Biochemist: The target is a bacterial PCRF domain-containing protein: MALKVEVSVGELLDKITILEIKSERIDDPAKLVNVRRELELLRDTWNASPLAATDVAAEVTGLKTVNEELWEIEDDIRRHEAAADFGESFVKLARSVYHANDRRAALKKDLNLKCGSTLVEEKSYVDYSREKD

The starting nanobody, numbered sequentially along its chain, is: DVQLVESGGGLVQPGGSLRLSCAASGFTFSKHRMGWFRQAPGKEREFIGTIRSLNGYPWYAVSEKGRFTISRDNSKNTLYLQMNSLRPEDTAVYYCARRSYDGGFYEYKYWGQGTLVTVSS

Folding the sequences together gives this model.
Amino acid sequence: MALKVEVSVGELLDKITILEIKSERIDDPAKLVNVRRELELLRDTWNASPLAATDVAAEVTGLKTVNEELWEIEDDIRRHEAAADFGESFVKLARSVYHANDRRAALKKDLNLKCGSTLVEEKSYVDYSREKD
Amino acid sequence: DVQLVESGGGLVQPGGSLRLSCAASGFTFSKHRMGWFRQAPGKEREFIGTIRSLNGYPWYAVSEKGRFTISRDNSKNTLYLQMNSLRPEDTAVYYCARRSYDGGFYEYKYWGQGTLVTVSS
Repeated sequence: MALKVEVSVGELLDKITILEIKSERIDDPAKLVNVRRELELLRDTWNASPLAATDVAAEVTGLKTVNEELWEIEDDIRRHEAAADFGESFVKLARSVYHANDRRAALKKDLNLKCGSTLVEEKSYVDYSREKD
Repeated sequence: DVQLVESGGGLVQPGGSLRLSCAASGFTFSKHRMGWFRQAPGKEREFIGTIRSLNGYPWYAVSEKGRFTISRDNSKNTLYLQMNSLRPEDTAVYYCARRSYDGGFYEYKYWGQGTLVTVSS
């Protein structure tokens, strides 16, 4: 049984792109069953929403690309860590995590604004207030 | 099935150059990080370097000291290793490998058969 919570369009589509990446790169059949099941559930949620009529293809493609980049950057950072190689190239890699996450956040914000989701604006404000308390 | 086939090995004089190729099939090459390894006679397999699936950014083991260059051509499903200033200690069987995302970090699950490089003095 899964919990049902209201989430922003940006959060939902972000999760879908991450699951798509996993489905393309994971070889273990047992893990793939779970990934594909969750991906199908989230795609069904998105497609059942009237918001899915919004043309978000460019933003979703950009979001998947930035998530793919983050996977590659984390591999490289961990390789540097294992080799104790903390020079200028490591600093550039660490900063690229920051820049990639800024792009990811901007794309999620763009998705929320483009869909005109009153859910995101209202729920994000309420959720943020609860977390700060 | 994942298949990796190395080629381009052979006999080369010290100071010479070789370019190795790795032809990949059985998976979406452009979606996977690739690596090069080598194994000299009587030694453990040694990591040479790795290259991202996106934008082709490579990372090299410190021991290579800038003599080797990894590249890829996603339109040809091919990974390359350019080796310059070769030395007798570079004599080894060279392997390409595909990163595995199922296990721990640094895991390479799929391997080619290898191509022999001999640097004779």

Structural biologist: Every structure and binding effect we discuss is computed rather than measured.

Biochemist: What do Arg52Lys in the binder's CDR2 and Tyr110Ser in CDR3 do?

Structural biologist: The calculation strongly disfavors them. Lysine keeps the salt bridge to target Asp76 but no longer rests against Ile73, and serine gives up tyrosine's contact with target Asp27. Binder Ser53 also loses its backbone hydrogen bond to target Glu72. Either substitution could be responsible.

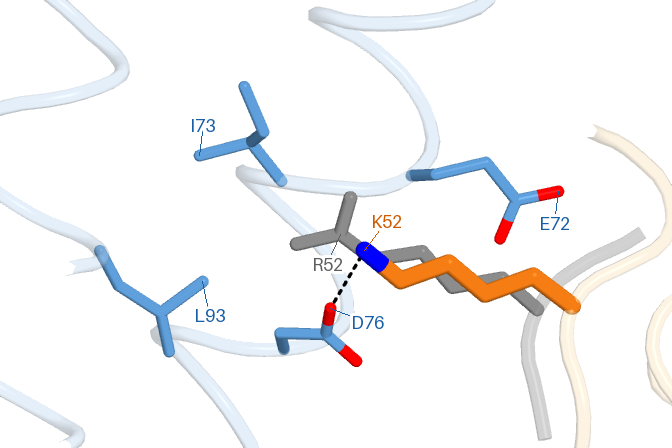
Arg52Lys near target Glu72, Ile73 and Asp76, with the old side chain gray, the new one orange and target residues blue. Here and below, any dashes link polar atoms that lie close in one sampled model; the description keeps to bonds found in a majority of the models.

Biochemist: How about Arg33Tyr in CDR1 with Arg52Asn?

Structural biologist: That variant is predicted to be highly deleterious. Binder Arg33 forms salt bridges with target Glu72, Asp75 and Asp76, and Arg52 also pairs with Asp76. The variant cannot be placed reliably, but removing both positive charges probably spoils the match to this acidic helix.

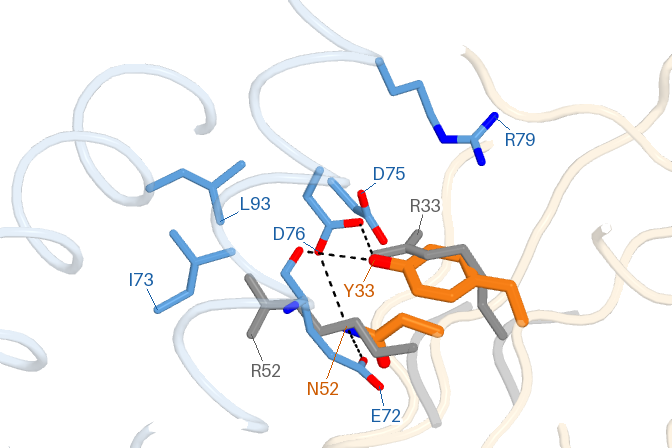
Arg33Tyr and Arg52Asn beside target Glu72, Asp75 and Asp76.

Biochemist: And Tyr101Asp, Tyr106Ala and Lys109Tyr, all in CDR3?

Structural biologist: They are heavily disfavored. Tyr101 lies against target Arg25 and Trp71, and Tyr106 against target Arg78, Arg79 and Ala82, while Lys109 only grazes the target. The new arrangement is uncertain, though losing two broad aromatic surfaces is a plausible cause.

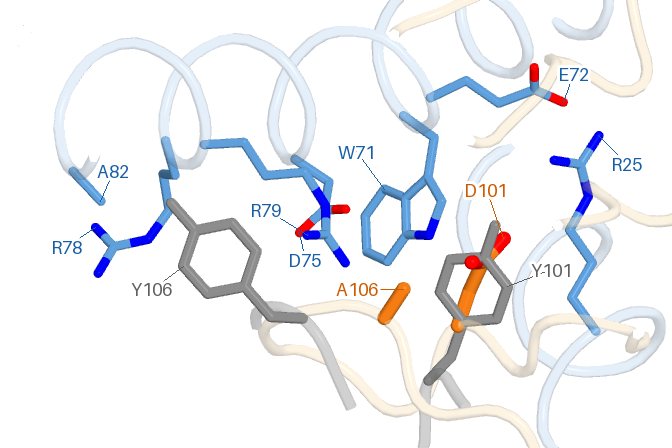
Tyr101Asp and Tyr106Ala with target Arg25, Trp71, Arg78 and Arg79.

Biochemist: What about Arg99Leu and Phe105Gly in the same loop?

Structural biologist: The predicted effect is deleterious. Leucine cannot replace the salt bridge to target Asp75, and glycine has no side chain to lay against target Arg78. Neighboring binder Tyr106 also loses its hydrogen bond to that arginine's backbone, perhaps because glycine loosens the loop.

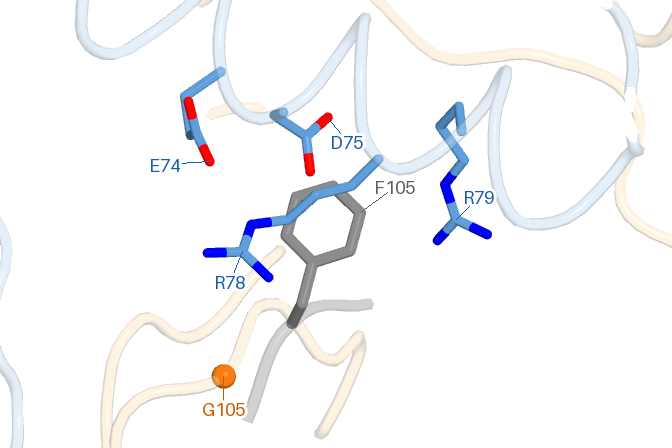
Phe105Gly near target Glu74 and Arg78.

Biochemist: Suppose Ser53Phe and Leu54Tyr in CDR2 accompany Tyr101Val?

Structural biologist: The calculation disfavors that by a wide margin. Ser53 hydrogen-bonds to target Glu72, Leu54 touches target Glu68, and Tyr101 covers target Arg25 and Trp71. Without a dependable model of the complex, I can only suggest that the rings crowd CDR2 while valine covers too little.

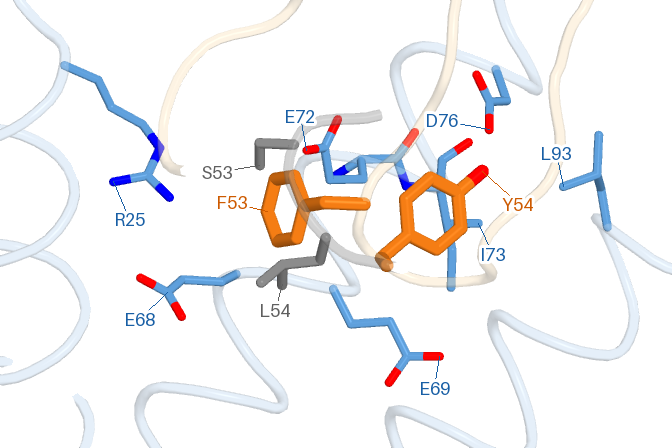
Leu54Tyr and Ser53Phe, laid onto the earlier design's pose, near target Glu68 and Glu72.

Biochemist: How do Arg98Tyr, Phe105His and Tyr110Leu fare in CDR3?

Structural biologist: They come out as strongly deleterious in the prediction. Binder Arg98 pairs with Asp27 in a target loop, Tyr110 leans on that aspartate, and Phe105 meets target Arg78. Tyrosine cannot supply the lost charge, which may matter, but the new contacts are unresolved.

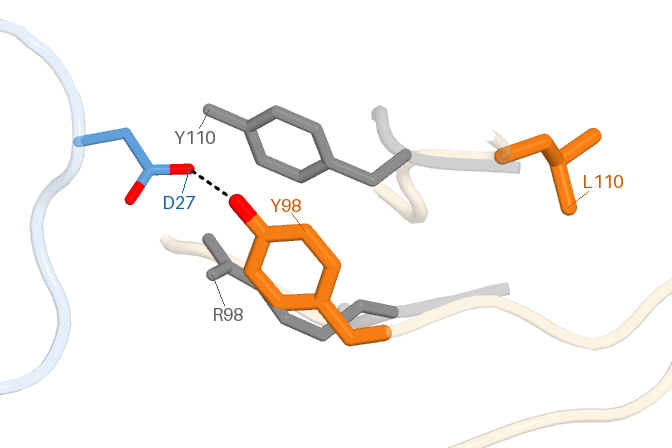
Arg98Tyr and Tyr110Leu around target Asp27.

Biochemist: What happens with Arg52His plus Asp102His in CDR3?

Structural biologist: This pair is sharply disfavored. Asp102 normally hydrogen-bonds to the backbone of target Asp27 and Asp28, and Arg52 pairs with target Asp76. A mostly neutral histidine seems a poor stand-in for either, although no trustworthy placement emerges to show it.

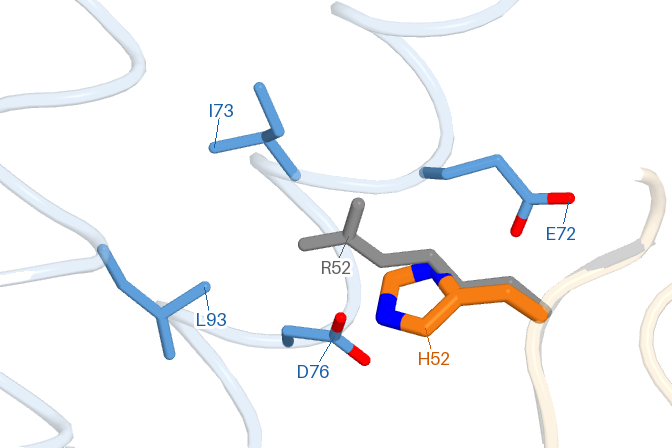
Arg52His, laid onto the earlier design's pose, near target Glu72, Ile73 and Asp76.

Biochemist: And Phe105Pro with Tyr106Asp?

Structural biologist: The calculation favors this variant, making it the best design so far. Proline keeps the contact with target Arg78 and adds Glu74. Asp106 gives up tyrosine's hydrogen bond to target Arg78 and contact with Ala82, but gains a salt bridge to target Arg79 and bonds through its backbone to target Asp75. Binder Tyr110 gains a hydrogen bond to target Asp27, while Leu54 eases off target Glu68. The smaller residues may let CDR3 settle closer to the helix.

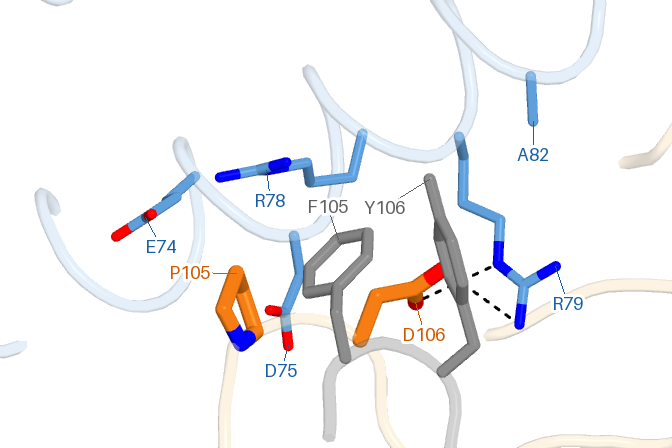
Tyr106Asp and Phe105Pro beside target Glu74, Asp75, Arg78 and Arg79.

Biochemist: From there, what do Lys31His and Arg33Lys do in CDR1?

Structural biologist: They are predicted to be deleterious. His31 touches target Glu24 without the former salt bridge. Lys33 still pairs with target Asp76, but no longer with Glu72 or Asp75. Arginine's broad, forked tip probably spans these acids better than a single amine.

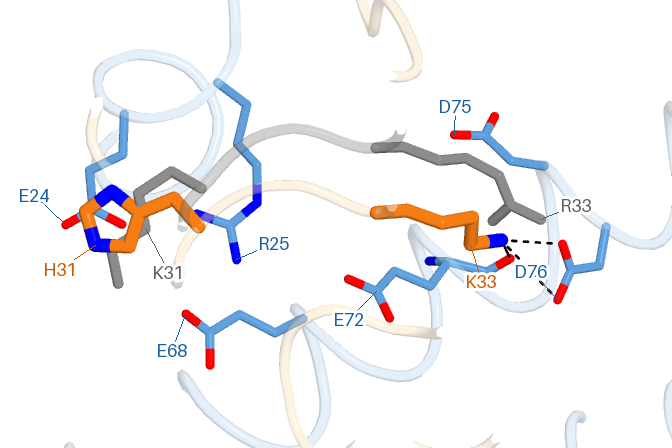
Arg33Lys and Lys31His with target Glu24, Glu72, Asp75 and Asp76.

Biochemist: How about His32Phe in CDR1 with Ser53Ala and Leu54Ile?

Structural biologist: These are predicted to be beneficial, and all three carry forward. Phe32 trades a hydrogen bond to the backbone of target Arg25 for packing against that residue. Ala53 loses serine's hydroxyl but keeps its backbone bond to target Glu72, and Ile54 restores contact with target Glu68. Closer packing may outweigh the lost polar bonds.

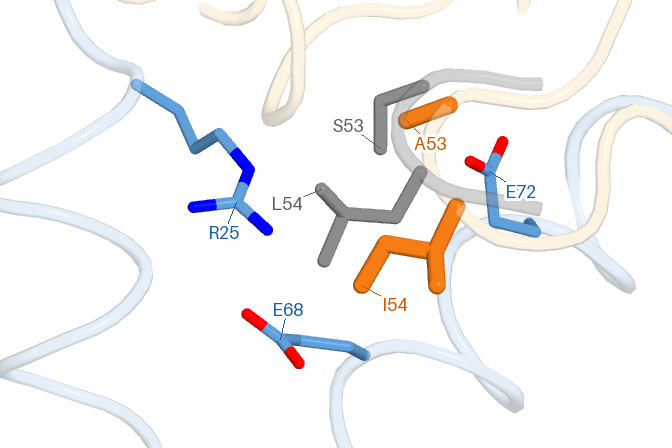
Leu54Ile and Ser53Ala near target Glu68 and Glu72.

Biochemist: What of Arg99His and Pro105Glu?

Structural biologist: The calculation weighs heavily against them. Histidine loses the salt bridge to target Asp75 and scarcely reaches it, while glutamate abandons proline's contacts with target Glu74 and Arg78. Binder Arg33 also stops packing against target Asp75, so the expected hold on this helix weakens in several places.

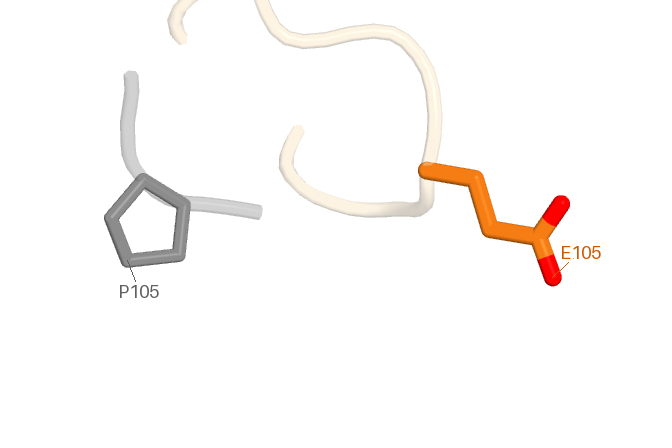
Pro105Glu, with the old binder laid onto the new pose and no target residue near enough to draw.

Biochemist: And Lys31His together with Asp106Asn?

Structural biologist: That combination is favored and becomes the best design so far. His31 loses the salt bridge to target Glu24 but retains its packing, and removes a positive charge near target Arg25 and Lys64. Asn106 replaces the salt bridge to target Arg79 with a hydrogen bond, adds one to the backbone of target Asp75, and sheds a negative charge beside that acid. Relief of repulsion may explain the gain. Since Lys31His also appears in a disfavored variant, its own contribution is unclear.

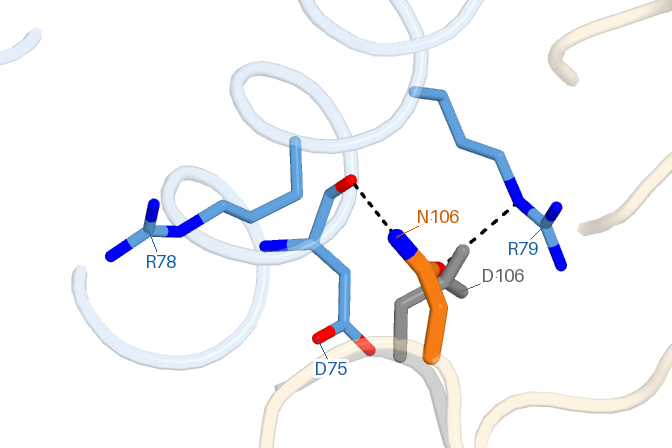
Asp106Asn beside target Asp75, Arg78 and Arg79.

Biochemist: What do Tyr101Arg, Asp102Tyr and Tyr108Thr do in CDR3?

Structural biologist: The prediction is strongly deleterious, and the binder shifts position. Arg101 leaves target Arg25 to pair with Glu74 and Asp75, while binder Arg99 loses its own bridge to Asp75. Residue 102 moves from the target's Asp27 loop to the helix, and Thr108 loses a marginal contact. The new salt bridges apparently cannot make up for releasing that loop.

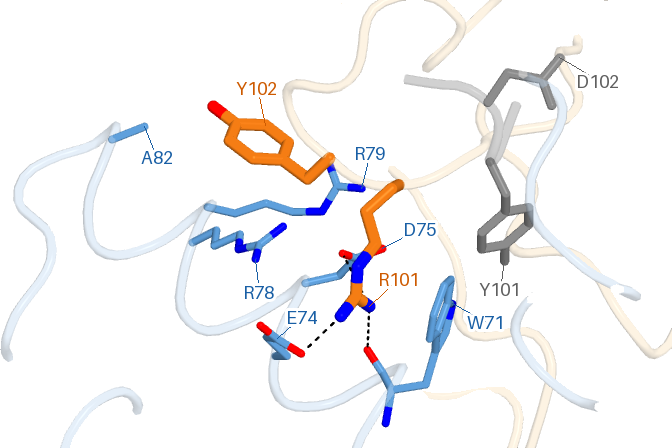
Asp102Tyr and Tyr101Arg, with the old binder laid onto the new pose, near target Trp71, Glu74, Asp75 and Arg78.

Biochemist: How does Asp102Glu with Asn106Lys compare?

Structural biologist: It is greatly disfavored. Glutamate preserves the hydrogen bonds to the target loop, but lysine loses those to target Asp75 and Arg79, and binder Pro105 slips off target Glu74. The contacts point toward position 106, though neither substitution is tested alone.

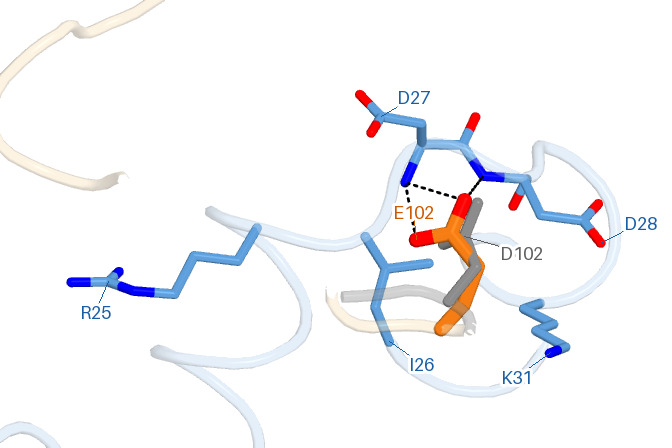
Asp102Glu with target Ile26, Asp27, Asp28 and Lys31.

Biochemist: What about Arg33Tyr, Arg99Lys and Asn106Tyr?

Structural biologist: A large deleterious effect is predicted. Tyr33 hydrogen-bonds to target Asp76 but cannot form arginine's salt bridges. Lys99 misses target Asp75 and sits near the positive target Arg79, and Tyr106 also lets go of Asp75. Leaving that aspartate without these partners is probably costly.

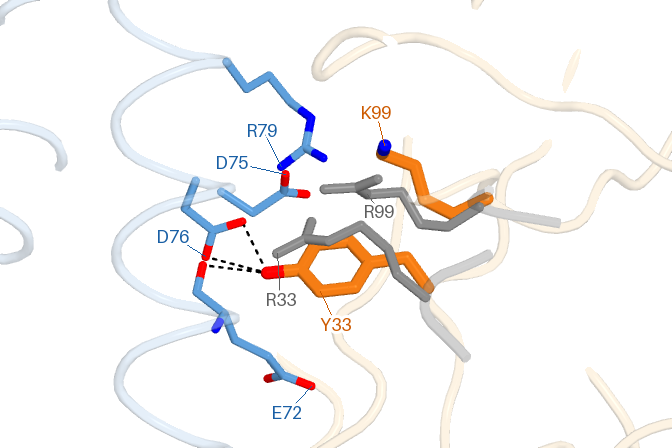
Arg33Tyr and Arg99Lys near target Glu72, Asp75, Asp76 and Arg79.

Biochemist: And His31Gln with Pro105His?

Structural biologist: The calculation disfavors them. Glutamine reproduces the contacts with target Glu24 and Arg25, but His105 finds no lasting partner. Binder Asn106 loses its bonds to target Asp75, although binder Glu107 gains a salt bridge to target Arg79. Proline may help hold its neighbor in place.

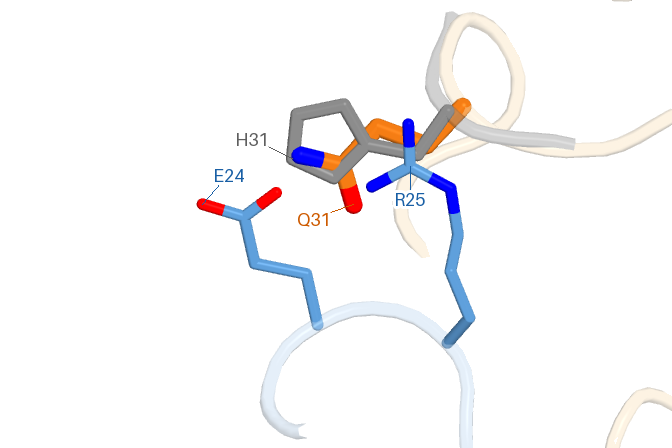
His31Gln beside target Glu24 and Arg25.

Biochemist: What follows from Phe32Trp in CDR1 with Arg52Phe and Tyr57Glu in CDR2?

Structural biologist: They are strongly disfavored. Phenylalanine removes the charge that pairs with target Asp76, Glu57 could repel that same acid, and tryptophan adds bulk where Phe32 meets target Arg25. These remain inferences, because the variant's placement is unreliable.

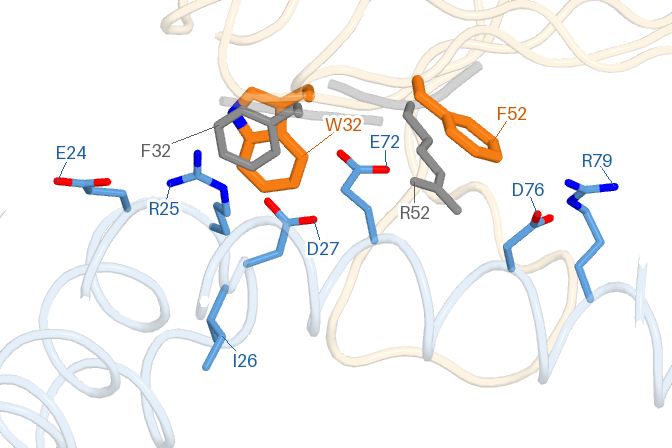
Arg52Phe and Phe32Trp with target Arg25, Glu72 and Asp76.

Biochemist: Which design is best overall?

Structural biologist: The one carrying Lys31His, His32Phe, Ser53Ala, Leu54Ile, Phe105Pro and Tyr106Asn is strongly favored over the start, with a confidently predicted interface: DVQLVESGGGLVQPGGSLRLSCAASGFTFSHFRMGWFRQAPGKEREFIGTIRAINGYPWYAVSEKGRFTISRDNSKNTLYLQMNSLRPEDTAVYYCARRSYDGGPNEYKYWGQGTLVTVSS

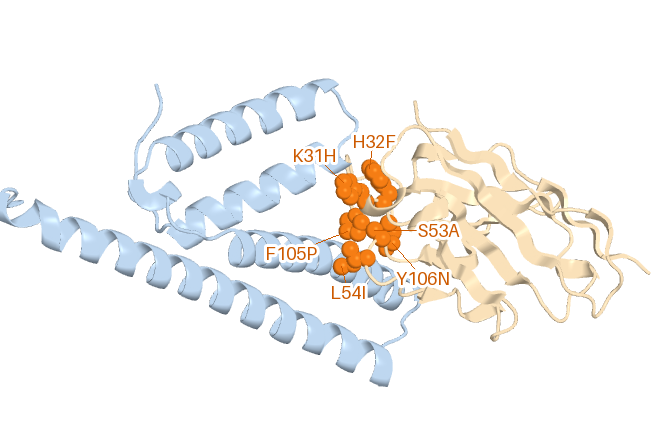
The final complex, with the target pale blue, the binder pale orange and side chains that differ from the start as orange spheres.

Biochemist: So what does this target want from a binder?

Structural biologist: The predictions favor arginines at binder positions 33, 52 and 99, facing target Glu72, Asp75 and Asp76. Even variants with lysine there are disfavored. They also favor keeping binder Tyr101 against target Arg25 and Trp71, and binder Arg98, Asp102 and Tyr110 around the target's Asp27 loop. Binder Phe47 and Trp59 rest on target Arg79, but are never varied.

Around these, the preferred binder has a largely neutral residue at 31, phenylalanine at 32, a small side chain at 53, a branched hydrophobic one at 54, and proline at 105 beside a compact hydrogen-bonding residue at 106. Because the substitutions come in groups, each individual preference is an inference. Overall, the calculations argue against stripping positive charge from opposite the acidic helix, putting bulky rings at 53 and 54, or pulling CDR3 away from target Asp75 or the Asp27 loop.